# Reshaping a minibinder for a Bacillaceae nucleotidyltransferase

Our target is a nucleotidyltransferase family protein from Bacillaceae.

Here is its sequence: MKPKVIGILLAGGKSRRMGENKLALFLGQLSIGSLSLKTALDSSLDHILVVTDEKDQLEWVDPLLFSPFYRSRWTQVKAKQTDLGQAYSLRAGLNKAETEEVYGAVVLLGDQPFLSLSLLEEVIIQSREAVGSANQYAAASFKDRIQPPIFLSRDLFPKLMKLQGDQGARAVLRHDPLIKGVVIENDKWENFYDIDTKEEYQWIKEVKNH

And here is the minibinder we start from: MSKSERRKQVLREYIQLTQEAVEAYERRIARYIANSGDGEIPEEVLEQFTREYEEELERDWRQYLEEYDRIRREQ

Computed backbone of the complex, before any changes:
């Protein structure tokens, strides 16, 4: 039986410091959030749960991703209290994932538009090799710090459901030294660049639009 | 209303249809499970529900493309 591994794309929470939903801002022909979602959809993940604020109308999602080929491969999960921290968005995604027979989930961020398909696929490969082994996670790392994409086996979901505030999946891995996994170090800063301010957006827009 | 605005409206209507389709699909699964004695859904039933959902998406997409193209061709 092929292990089912899904993506949880965190696309909620953050206030509109930039004066608008940052995921709707364009970098070339696609919005920030659409670049992130398309990379996840183009991967070998079996399905993508797109976790959003409760009132998100998906206006940031490019029309291409609503075509039938893409649309059937992702589901919006509306999360409450996303403004209170990332943990609430993650738990909403995990609750939805638990209604499926999954071996685990890969956590992804909607504001990292330049995550490469190759790094994501490397994490997915390791996630499938972890099934039936002692390894419970497979995670990207930049400068020795675990970063999304992060695969977490279903065995970890109960611990992840206890996260609060701005805690992310990495917090679980730091708290329990018995949790074993694979770390995939990657030195390409672009894979991990998140966009949180107008200055960051303007800078990366100039750097990447050559 | 300009052709550009009309095409955006047709897209918004299609997007809303996809949201309704997802919700109906999920409710259909939930009702099946609630009415089953064991709280489960056989794989073949889930596959049939999924296929019908995908067919609905395809029909709605085709209607959207037809309307988009009709507006594009107007004088």
């Amino acid at each position: 039986m092929k292990p089912k591994v899904i993506g949880i794309l965190l696309a909620g929470g953050k206030s509109r410091r930039m004066g608008e939903n940052k995921l709707a801002l364009f970098l070339g022909q696609l919005s920030i959030g659409s670049l992130s979602l398309k990379t996840a959809l183009d991967s070998s993940l079996d399905h993508i749960l797109v976790v959003t604020d409760e009132k998100d109308q998906l206006e940031w999602v490019d029309p291409l991703l609503f075509s039938p080929f893409y649309r059937s491969r992702w589901t919006q999960v509306k999360a409450k209290q996303t403004d209170l921290g990332q943990a609430y968005s993650l738990r909403a995604g995990l609750n939805k994932a638990e209604t499926e027979e999954v071996y685990g989930a890969v956590v992804l961020l909607g504001d990292q538009p330049f995550l490469s398909l190759s790094l994501l696929e490397e994490v997915i490969i390791q996630s499938r090799e972890a099934v039936g082994s002692a390894n419970q996670y497979a995670a990207a790392s930049f400068k020795d710090r675990i970063q999304p994409p992060i695969f977490l086996s279903r065995d970890l979901f109960p611990k992840l459901m206890k996260l609060q505030g701005d805690q992310g999946a990495r917090a679980v891995l730091r708290h329990d030294p018995l949790i074993k996994g694979v770390v995939i170090e990657n030195d390409k800063w672009e894979n991990f660049y998140d966009i949180d301010t107008k200055e960051e957006y303007q800078w990366i827009k100039e750097v990447k639009n050559h | 209303m300009s052709k550009s605005e009309r095409r955006k409206q047709v897209l918004r209507e299609y997007i809303q249809l996809t949201q309704e389709a997802v919700e109906a699909y999920e409710r259909r699964i939930a009702r099946y499970i609630a009415n089953s004695g064991d709280g489960e859904i056989p794989e073949e039933v889930l596959e049939q529900f999924t296929r019908e959902y995908e067919e609905e998406l395809e029909r709605d997409w085709r209607q959207y493309l037809e309307e988009y193209d009709r507006i594009r061709r107007e004088q």

All structures and binding effects here are model predictions, so experiments might disagree.

## 1. E26Q

Let's begin on the binder's first helix, where Glu26 forms a salt bridge with the target's Lys96. We look at E26Q, and the predicted call is that it sharply reduces binding.

The variant can no longer be placed reliably on the target. Glutamine has nearly the shape of glutamate without its charge, so the likely cost is the attraction to that lysine. The starting design remains our baseline.

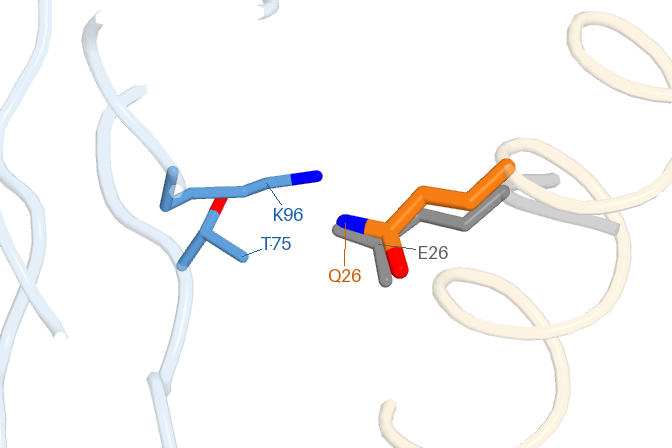
E26Q beside target Thr75 and Lys96, with the old side chain in gray, the new one in orange and target residues in blue. Each close-up shows one of several predicted models, with close polar atoms joined by dashes; the text counts only contacts that most of the models share.

## 2. L11F, Y14D and E58Q

This variant combines L11F, Y14D and E58Q. On the binder's first helix, Leu11 rests against target Pro63, while Tyr14 leans on target Phe66 and hydrogen-bonds to its backbone. On the second helix, Glu58 lies against target Pro68. In silico, affinity falls far below the baseline.

No trustworthy binding arrangement emerges. I suspect the charged aspartate, a poor neighbor for a phenyl ring, but we can't separate the three mutations. We keep none of them.

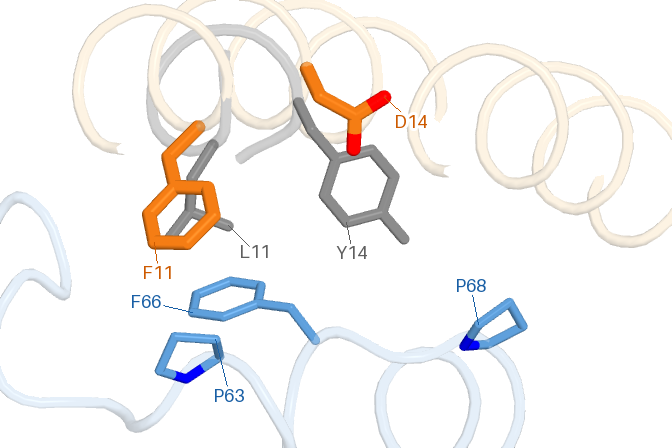
L11F and Y14D near target Pro63, Phe66 and Pro68, with the variant laid onto the baseline's pose.

## 3. I15Y

Binder Ile15, on the first helix, also touches target Phe66, and I15Y puts an aromatic ring in its place. Going by the prediction, I'd call this a heavy loser for binding.

The model can't settle on where the binder sits. Tyrosine may simply be too bulky for a space that suits a compact, branched hydrocarbon. Isoleucine stays.

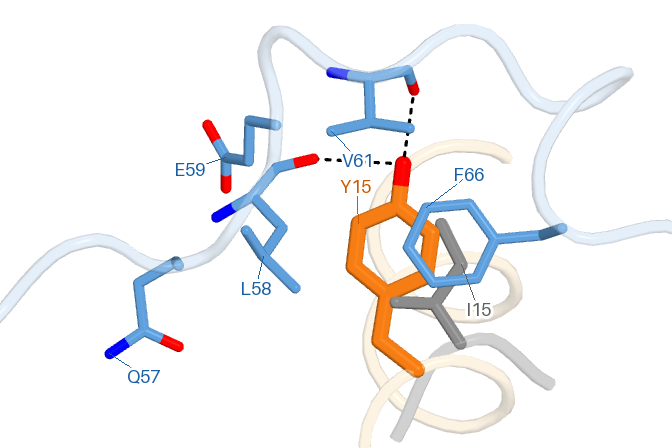
I15Y with target Gln57, Leu58, Glu59, Val61 and Phe66.

## 4. T18S

About a turn along the same helix, binder Thr18 sits against target Arg71 and hydrogen-bonds to it. We try T18S, and the prediction is enhanced binding.

Serine preserves both the hydrogen bond and the packing, so the contacts alone don't explain the gain. Perhaps losing the methyl group lets the hydroxyl sit more comfortably. We carry T18S forward into a new baseline.

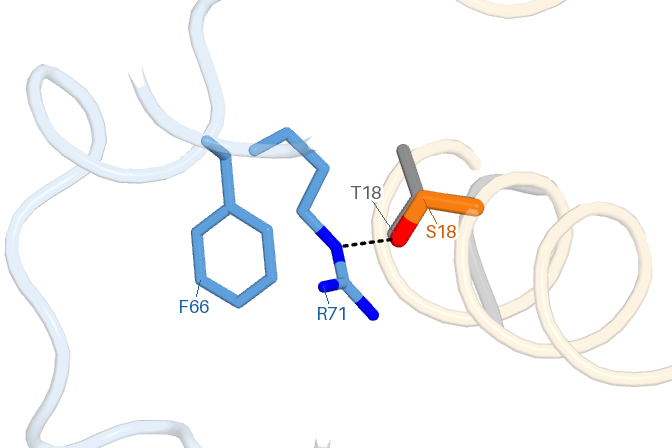
T18S next to target Phe66 and Arg71.

## 5. T50D

Now to the binder's second helix, where Thr50 has no lasting contact with the target. T50D puts a negative charge there. The variant's computed affinity improves over the baseline.

The aspartate finds no regular partner on the target either. Longer-range electrostatics or an effect on the binder's own helix could be responsible, though that's conjecture. T50D joins T18S in the baseline.

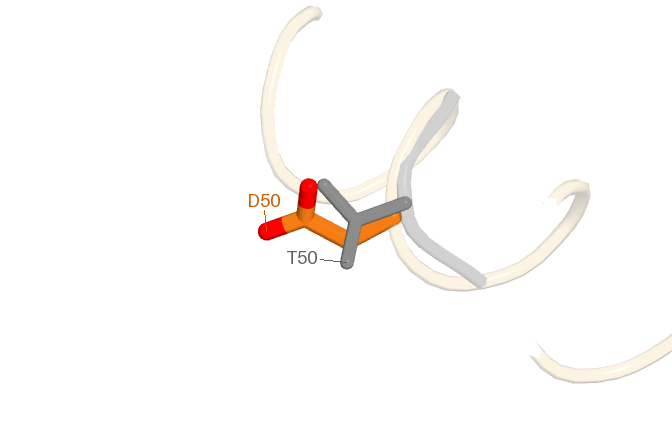
T50D, with no target residue near enough to be drawn.

## 6. I15T

We return to binder Ile15 and its contact with target Phe66. I15T keeps the branching but makes the side chain smaller and polar. I'd call it a big loser for predicted binding.

Threonine still reaches target Phe66, but binder Gln19 loses its hydrogen bond to target Gln76. Taken with the tyrosine variant, this suggests that both size and hydrophobicity matter here. The baseline is unchanged.

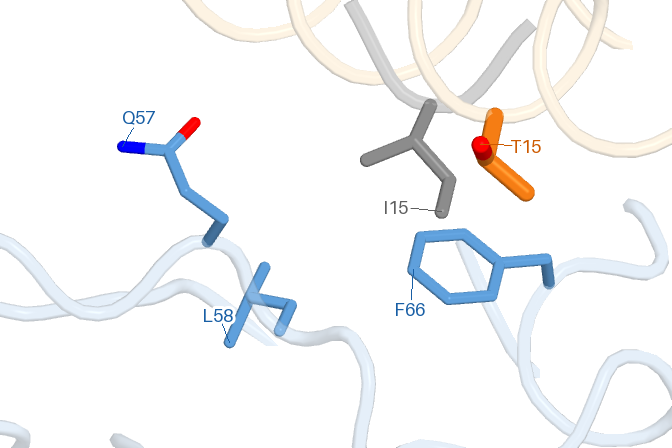
I15T among target Gln57, Leu58 and Phe66.

## 7. E26Q on the current baseline

Here E26Q comes up again, now alongside T18S and T50D. Binder Glu26 still pairs with target Lys96 in this baseline. The predicted call is a steep drop in binding.

This time we have a complex to inspect, and the glutamine only grazes target Thr75 and Lys96. The salt bridge is gone, which supports our inference that the charge matters. We keep glutamate.

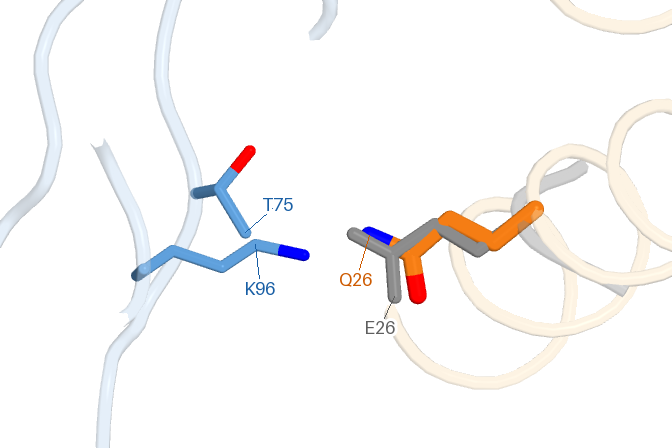
E26Q with target Thr75 and Lys96.

## 8. L57Y

On the second helix, binder Leu57 nestles against target Arg71 and Ser72. L57Y introduces a longer, more rigid side chain. In silico, affinity declines drastically relative to the baseline.

The binder's placement becomes too uncertain for us to read new contacts. My guess is that the ring crowds the target loop that leucine fits against. We set this variant aside.

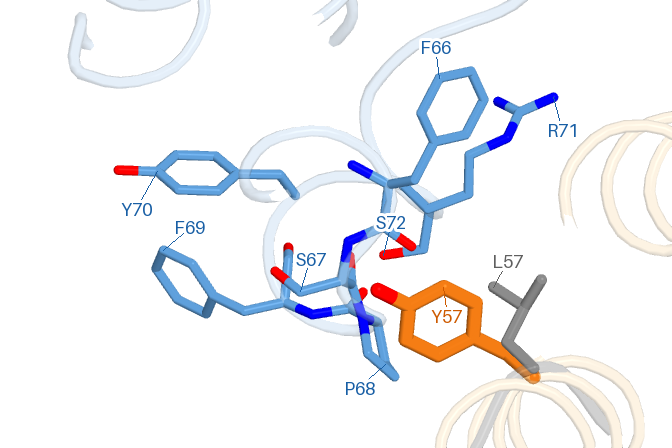
L57Y along the target stretch from Phe66 to Ser72, with the variant laid onto the baseline's pose.

## 9. W61Y

One turn farther on, binder Trp61 spreads across target Phe66, Ser67 and Pro68. W61Y trades it for a smaller aromatic. As modelled, I'd call that a major loss for binding.

Yet tyrosine touches the same residues, and new packing appears between binder Arg12 and target Glu59, and between binder Ile15 and target Leu58. So a list of contacts can mislead us. Tryptophan's broad double ring probably covers this patch better, and it stays.

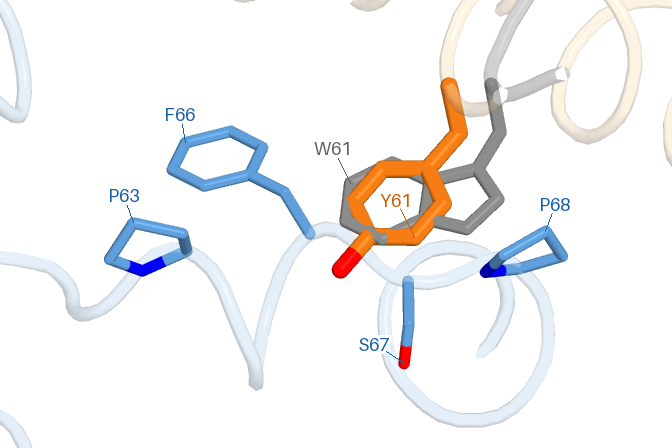
W61Y with target Pro63, Phe66, Ser67 and Pro68.

## 10. S18G

Back on the first helix, binder Ser18 lies against target Arg71 and hydrogen-bonds to it. S18G removes the side chain altogether. The prediction comes back as greatly reduced binding.

We get no dependable picture of the complex. Threonine and serine both offer a hydroxyl, whereas glycine has none and also tends to destabilize helices. Either could explain the result, and we hold on to serine.

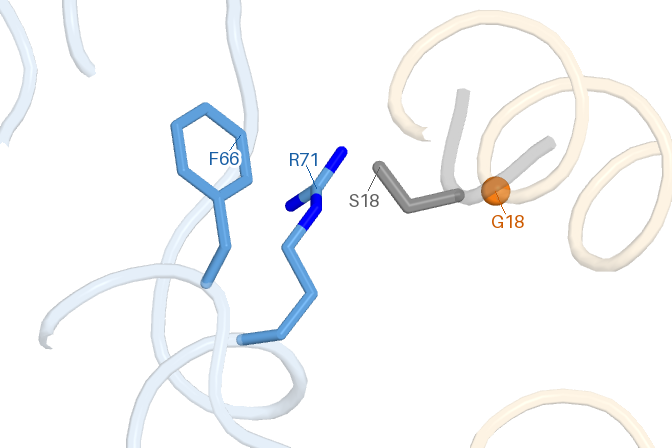
S18G beside target Phe66 and Arg71.

## 11. R12N

In the baseline, Arg12 on the binder's first helix makes a salt bridge with target Glu59. R12N substitutes a short, neutral amide. The variant's computed affinity declines relative to the baseline.

Asparagine makes no consistent contact with the target, presumably because it lacks both the reach and the charge to engage that glutamate. Arginine stays.

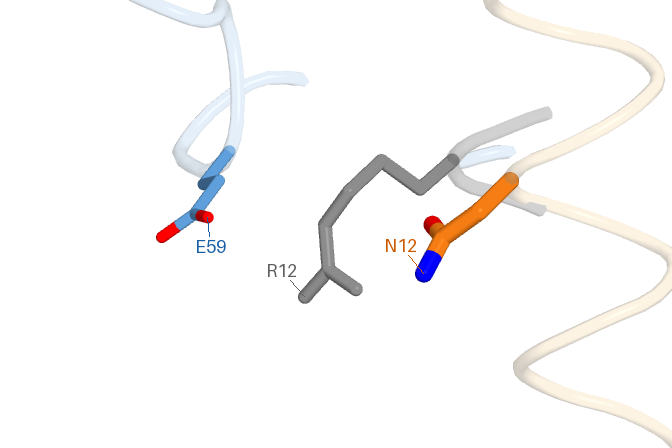
R12N and target Glu59.

## 12. Y14F, V22A and E66A

This variant brings together Y14F, V22A and E66A. Binder Tyr14, you'll recall, touches target Phe66 and hydrogen-bonds to its backbone. On the same helix, binder Val22 brushes target Arg71 and Thr75, while the binder's own Glu66, on the second helix, has no regular target partner. I'd call this combination a big winner for predicted binding.

Binder Phe14 keeps the contact with target Phe66 without the hydrogen bond, binder Ala22 just skims target Arg71, and binder Ala66 stays out of the interface. Elsewhere on the binder, Arg12 gains packing against target Glu59 and Ile15 against target Leu58. Binder Ser18 moves its packing from target Arg71 to target Phe66 while keeping its hydrogen bond.

Perhaps trimming side chains lets the first helix seat more snugly. But W61Y produces some of the same new contacts with the opposite outcome, and no single mutation here can take the credit. All three enter the baseline.

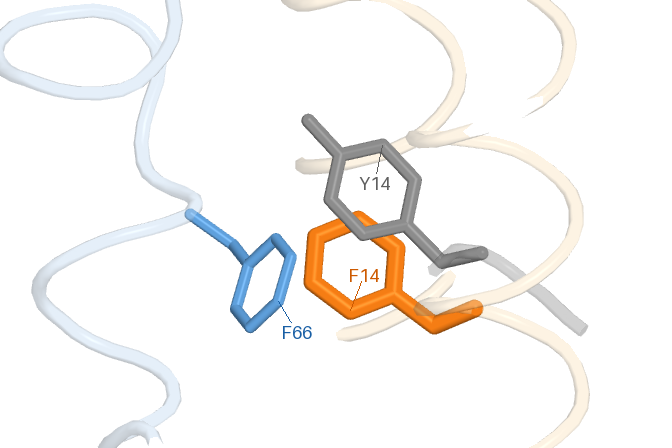
Y14F beside target Phe66.

## 13. E26F

E26F places a hydrophobic ring where binder Glu26 makes its salt bridge to target Lys96. The predicted call is reduced binding.

Phenylalanine makes only glancing contact with target Thr75 and doesn't engage the lysine. As with glutamine, the missing negative charge is the simplest explanation. The baseline stands.

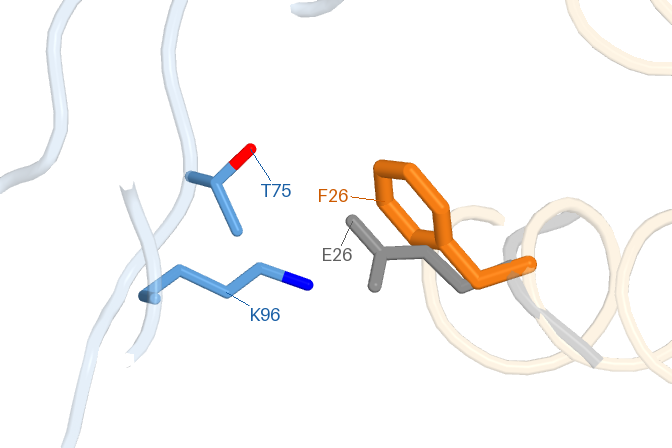
E26F near target Thr75 and Lys96.

## 14. I15M, Y53W and E58I

Next we take I15M, Y53W and E58I together. Binder Ile15 now lies against target Leu58 and Phe66. On the binder's second helix, Tyr53 meets target Ser72 and Glu58 meets target Pro68. In silico, affinity drops far below the baseline.

Methionine keeps isoleucine's partners, but the tryptophan finds no stable contact, and the new isoleucine hardly reaches target Pro68. The whole binder shifts. Its Leu11 leaves target Pro63 for target Leu58 and Phe66, and its Lys8 comes against target Glu59 as its Arg12 loses both packing and salt bridge there.

That rearrangement likely costs more than it recovers, though we can't say which mutation drives it. None is carried forward.

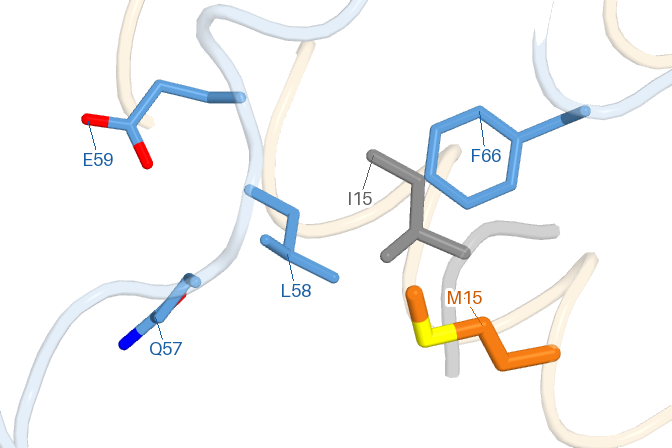
I15M with target Gln57, Leu58, Glu59 and Phe66.

## 15. A22S, E40R and E44A

Now consider A22S, E40R and E44A. Binder Ala22 lightly touches target Arg71. The binder's Glu40, in the connecting loop, and Glu44, on its second helix, have no persistent target contacts. I'd call the variant about neutral for predicted binding.

The serine only brushes target Arg71 and Thr75, and the other two positions remain uninvolved. These sites seem peripheral enough to tolerate change, although opposing effects could be cancelling. We keep the baseline.

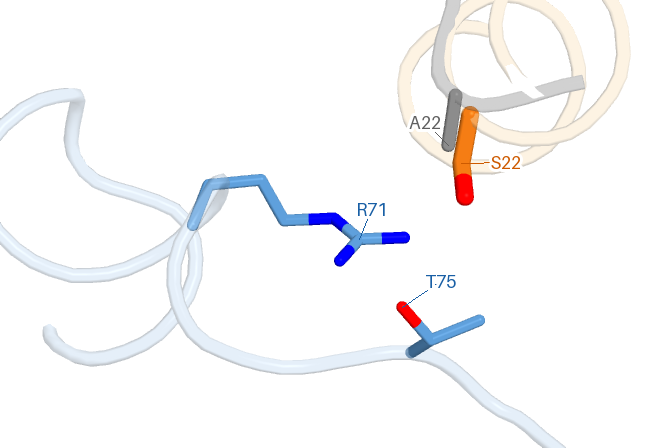
A22S near target Arg71 and Thr75.

## The resulting design

Our best design is variant 12, which carries Y14F, T18S, V22A, T50D and E66A and is predicted to bind far better than the starting design.

Here is its sequence: MSKSERRKQVLREFIQLSQEAAEAYERRIARYIANSGDGEIPEEVLEQFDREYEEELERDWRQYLAEYDRIRREQ

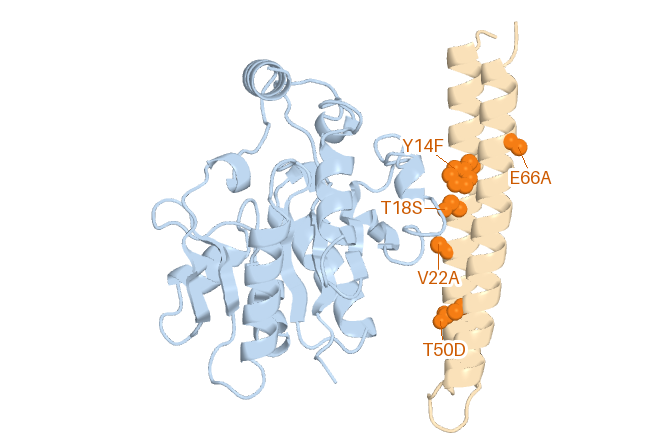
The whole final complex, with the target in pale blue, the binder in pale orange and the side chains that differ from the start as orange spheres.

## What this target wants from a binder

The predictions favor a closely fitted hydrophobic surface around target Phe66. The binder supplies an aromatic ring with Phe14, a compact branched side chain with Ile15, and a broad ring system with Trp61, which also spans target Pro63, Ser67 and Pro68. Around these, binder Leu11 and Tyr64 cover target Pro63, binder Glu58 meets target Pro68, and binder Tyr53 and Leu57 rest against target Ser72.

They also favor specific polar partners. Binder position 18 does best with serine's small hydroxyl facing target Arg71, and binder Gln19, though never mutated, hydrogen-bonds to target Arg71 and Gln76. Salt bridges flank this stretch of helix, joining binder Arg12 to target Glu59 and binder Glu26 to target Lys96.

So on the binder, the predictions argue against neutralizing those charges, putting tyrosine at 15 or 57, making 15 small and polar, shrinking Trp61 or using glycine at 18. What they favor is keeping those anchors and making modest changes around them.